Q: The target is an imelysin-like domain-containing protein from Alphaproteobacteria: MILAALVGLLLVSNASFDPQLTAPMGLAAIQPGTQMSRHQKTAVLRPLIRSANDCVARAVAANPRFHKHEDAGEVNELIVVAMDACIDAMRAMISAHDRLFGEGSGEAFFMGPYLDVLPATVNKLVNDTTE

The starting nanobody, numbered sequentially along its chain, is: DVQLVESGGGSVQAGGSLRLSCAASGRISDIFALAWFRQAPGKEREFVVAIALVIGLRSYADSVKGRFTISVDNAKDTVYLQMNSLKPEDTAVYYCAAKTLNPGGGPYYRYWGLGTQVTVSS

A: All structures and binding outcomes here are computed predictions, with nothing measured in an assay.

Q: Should I expect the nanobody mutation I51T to leave binding intact, or change it?

A: Leave it about intact, by prediction, so the working design stays. I51 in CDR2 only grazes target M111, which may explain the tolerance, although the variant has no reliable pose to confirm this.

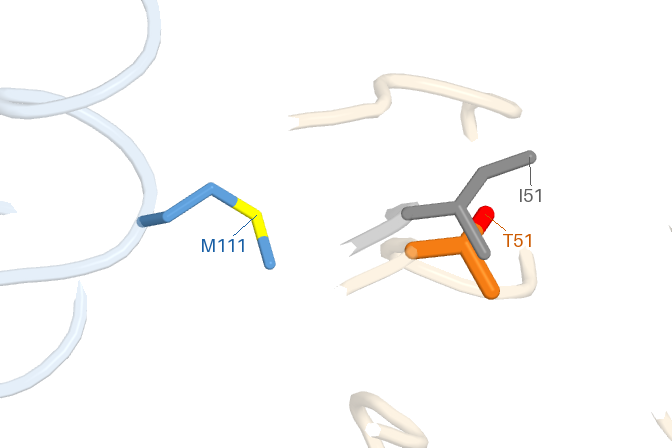
I51T near target M111, with the old side chain gray, the new one orange and the target's residues blue. Only one of the repeated predictions is pictured each time, with dashes for its possible hydrogen bonds; only those that persist from model to model count as bonds in the text.

Q: Should A50F+I51W+G106H be considered a downgrade from the working design?

A: Yes, a predicted downgrade, and it is dropped. A50 and I51 lightly touch target M111, while G106 in CDR3 forms a backbone-to-backbone hydrogen bond with target D116. Larger residues may crowd these spots, but the new pose is uncertain.

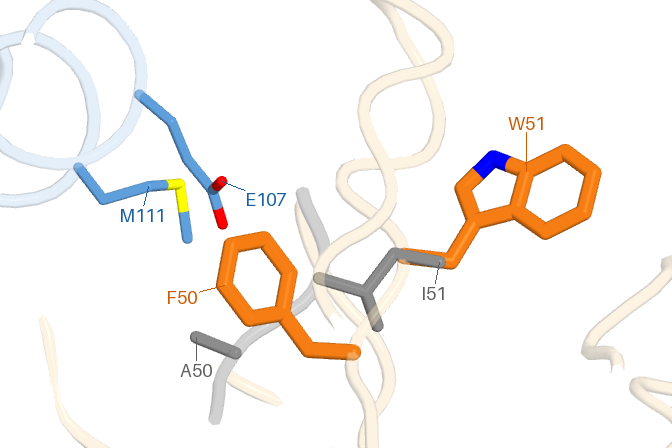
A50F and I51W beside target E107 and M111.

Q: Is the A33V+P103N+G104Y variant worse at binding the target?

A: No, it is predicted to be better and becomes the working design. In CDR3, N103 keeps proline's packing on target A72 and adds a hydrogen bond to target N123, while Y104 brushes A72 where glycine has no steady contact. CDR1 position 33 shifts its light touch from target M111 to L115. Elsewhere, binder L57 and S59 gain packing on M111, and V54 loses it on target D84. The new bond may help, but no mutation is isolated.

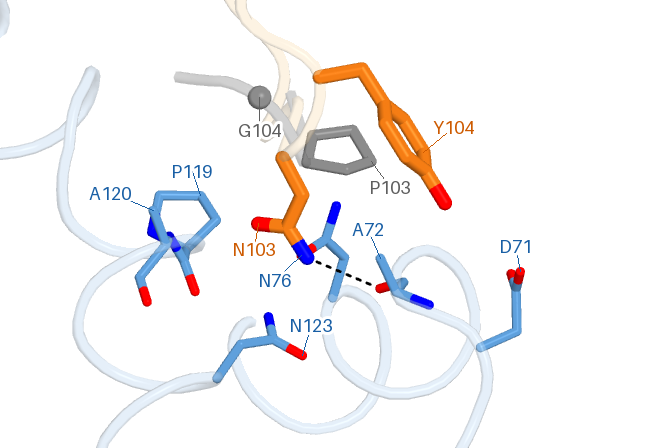
P103N and G104Y with target residues including A72, N76 and N123.

Q: Would A52R+K99N+Y104Q+Y108D bind less well than the working design?

A: Yes, far less well in the prediction. Beforehand, A52 rests against target M111, and K99 hydrogen-bonds to that residue's backbone and forms a salt bridge with target D116; the two tyrosines make little contact. No trustworthy pose emerges, so crowding by arginine and loss of the lysine's charge are only plausible causes.

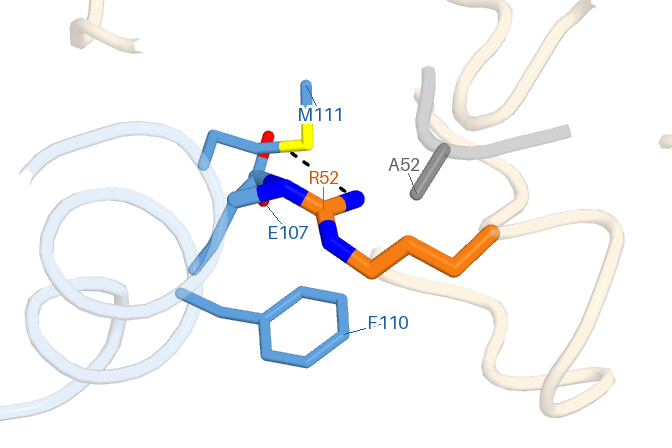
A52R beside target E107, F110 and M111.

Q: Should I expect Y108S to preserve binding, or change it?

A: Preserve it, as modelled. Y108 in CDR3 has no consistent target contact, whereas serine hydrogen-bonds to target D116. That brings no clear gain, perhaps because it replaces bonds to water, and the working design keeps tyrosine.

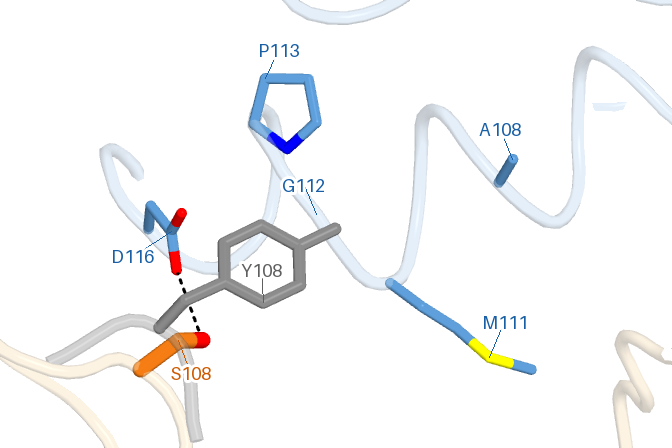
Y108S with target M111, G112, P113 and D116.

Q: Does V33I+A50I+Y104R count as a downgrade?

A: Yes, a large predicted downgrade. In the working design, V33, A50 and Y104 just reach target L115, M111 and A72, respectively. The isoleucines may overfill the space by those hydrophobic residues, but the variant cannot be placed confidently, and arginine could also contribute.

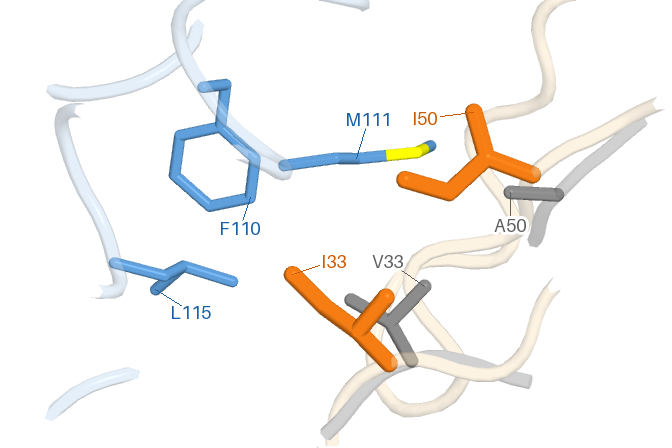
V33I and A50I laid onto the earlier design's pose, near target F110, M111 and L115.

Q: Is I51V+S59D+N103G+Y104V worse at binding than the working design?

A: Yes, it is computed to be far worse. S59 in CDR2 lies against target E107 and M111, so aspartate could be repelled by the glutamate. Glycine also removes the side chain of N103, which engages target A72 and N123, while I51 and Y104 make only glancing contacts. Without a dependable new pose, the cause stays open.

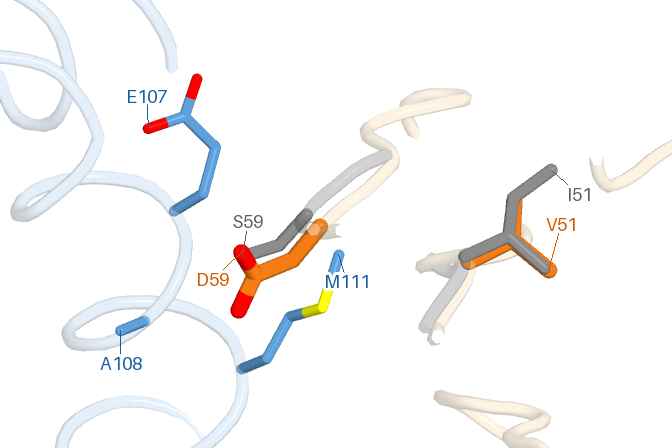
S59D and I51V near target E107, A108 and M111.

Q: Would the L57Y variant bind less well?

A: Yes, far less well, by prediction. L57 in CDR2 nestles against target E107, F110 and M111. The variant's placement is unresolved, but this lone mutation suggests that the site suits a compact aliphatic side chain better than a long aromatic one with a polar tip.

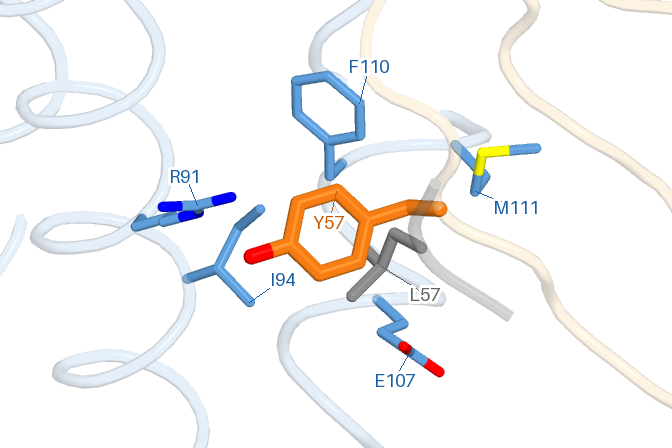
L57Y among target R91, I94, E107, F110 and M111.

Q: Should I expect F32N+I55L+L57Y+N103Q to leave binding intact, or change it?

A: Change it, much for the worse in the prediction, with no convincing pose. Before mutation, F32 contacts target M83 and L115, I55 contacts target I87, F110 and R91, and N103 bonds to target N123. L57Y is already very damaging alone, so little can be concluded about its companions.

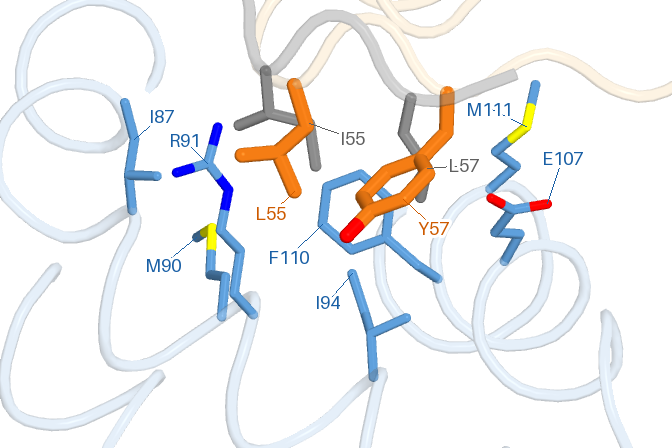
L57Y and I55L with target residues including I87, R91 and F110.

Q: Should F32V be considered a downgrade?

A: No, a large predicted upgrade, and it joins the working design. In CDR1, phenylalanine packs against target M83 and L115, while valine retains only L115. Binder V54 regains target D84 and I55 gains packing on target R91, although L101 loses its backbone hydrogen bond to target N76. The smaller hydrophobic side chain may let the neighbouring loop settle closer.

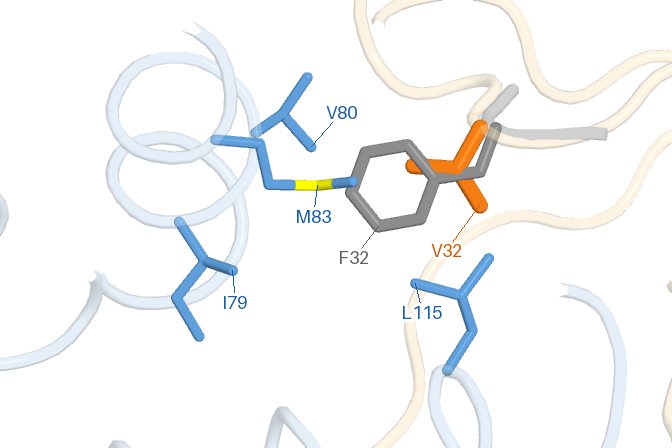
F32V near target I79, V80, M83 and L115.

Q: Is the G105P variant worse at binding?

A: No, it is predicted to be equivalent, and the working design is unchanged. G105 in CDR3 skims target D116; proline makes no lasting contact, and binder N103 loses a hydrogen bond to target N76. Neither contact appears decisive.

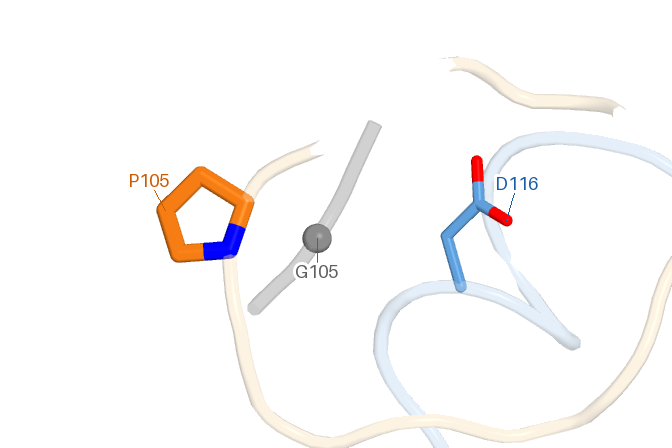
G105P beside target D116.

Q: Would D30T+R58P+G105P+P107G bind less well?

A: No, it is expected to bind better, and all four mutations enter the working design. D30 in CDR1 puts a negative charge near target E77, whereas neutral threonine lightly touches E77 and V80. G107 turns a faint contact with target D116 into a backbone hydrogen bond. Position 58 still grazes target E107 and M111, and P105 has no steady partner.

Binder A50 and V54 gain packing on target M111 and I87, respectively, while I55 loses it on target R91 and L57 on F110 and M111. Relieved repulsion and the new bond are plausible benefits, though neither is isolated.

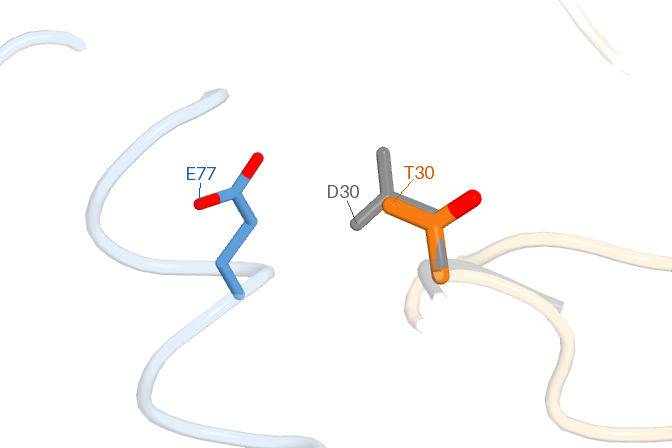
D30T beside target E77.

Q: Should I expect R27L+A52G+K99R+N103H to preserve binding, or change it?

A: Change it, with a steep predicted decline. Leucine forfeits the salt bridge from R27 in CDR1 to target E77, and glycine gives up most of A52's contact with target F110 and M111. R99 keeps the salt bridge to target D116 and adds bonds to the target backbone, while H103 sits against target A72. The losses apparently outweigh these gains, although arginine might itself fit poorly.

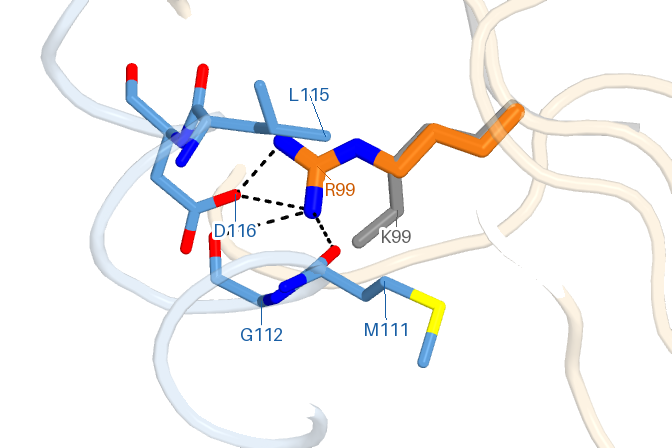
K99R with target M111, G112, L115 and D116.

Q: Is S29I a downgrade from the working design?

A: No, essentially a lateral move in the prediction, and it is not kept. Serine and isoleucine alike only brush target V80 from CDR1, so the added hydrophobic surface probably finds little to cover.

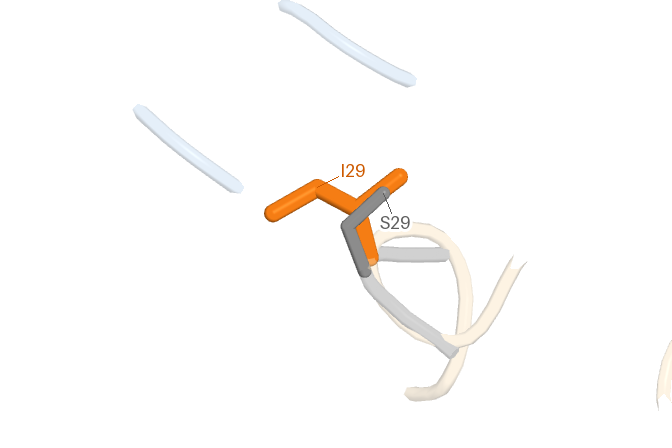
S29I, with no target residue close enough to be drawn.

Q: Is the L101E variant worse at binding?

A: Yes, far worse as modelled. L101 in CDR3 fits against target N76, I79, V80, L115 and P119. Glutamate loses the packing on I79, L115 and P119 and brings its charge close to target E77. Lost hydrophobic contact and repulsion probably combine, and new packing of binder Y104 on target D116 and P119 does not compensate.

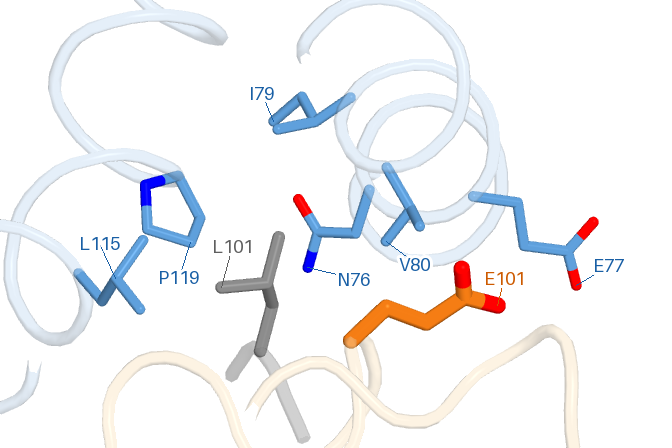
L101E among target N76, E77, I79, V80, L115 and P119.

Q: Which design is best overall?

A: The one carrying D30T+F32V+A33V+R58P+P103N+G104Y+G105P+P107G, which has a confidently modelled interface and is predicted to bind far better than the start: DVQLVESGGGSVQAGGSLRLSCAASGRISTIVVLAWFRQAPGKEREFVVAIALVIGLPSYADSVKGRFTISVDNAKDTVYLQMNSLKPEDTAVYYCAAKTLNNYPGGYYRYWGLGTQVTVSS

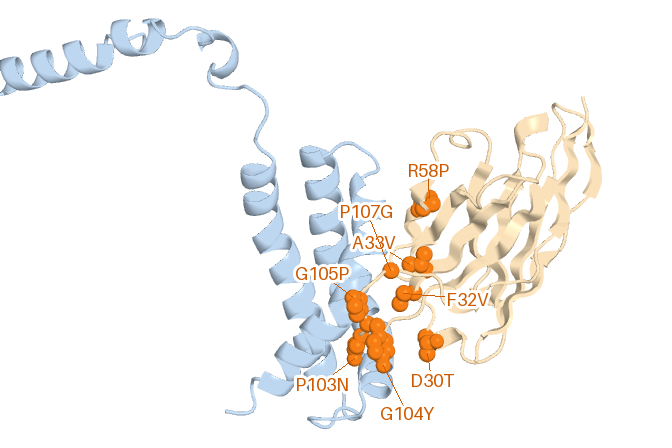
The whole final complex, with the target pale blue, the binder pale orange and side chains that differ from the start as orange spheres.

Q: What does this target want from a binder?

A: The predictions favor modestly sized hydrophobic side chains against its helices. Binder V32 and L101 cover the patch around target V80 and L115. Binder V33, A50, A52 and I55 meet target F110 or M111, with V54 against target M83, D84 and I87, and L57 against target R91 and E107.

Around that core, they favor positive charges at binder 27 and 99, paired with target E77 and D116, probably a neutral residue at 30, and backbone hydrogen bonds from binder I55 to target R91 and binder G107 to D116.

Single mutations argue most clearly against phenylalanine at binder 32, tyrosine at 57 and glutamate at 101. Combined mutations suggest, less firmly, avoiding bulk at 50 and 52, glycine at 52 and an acid at 59.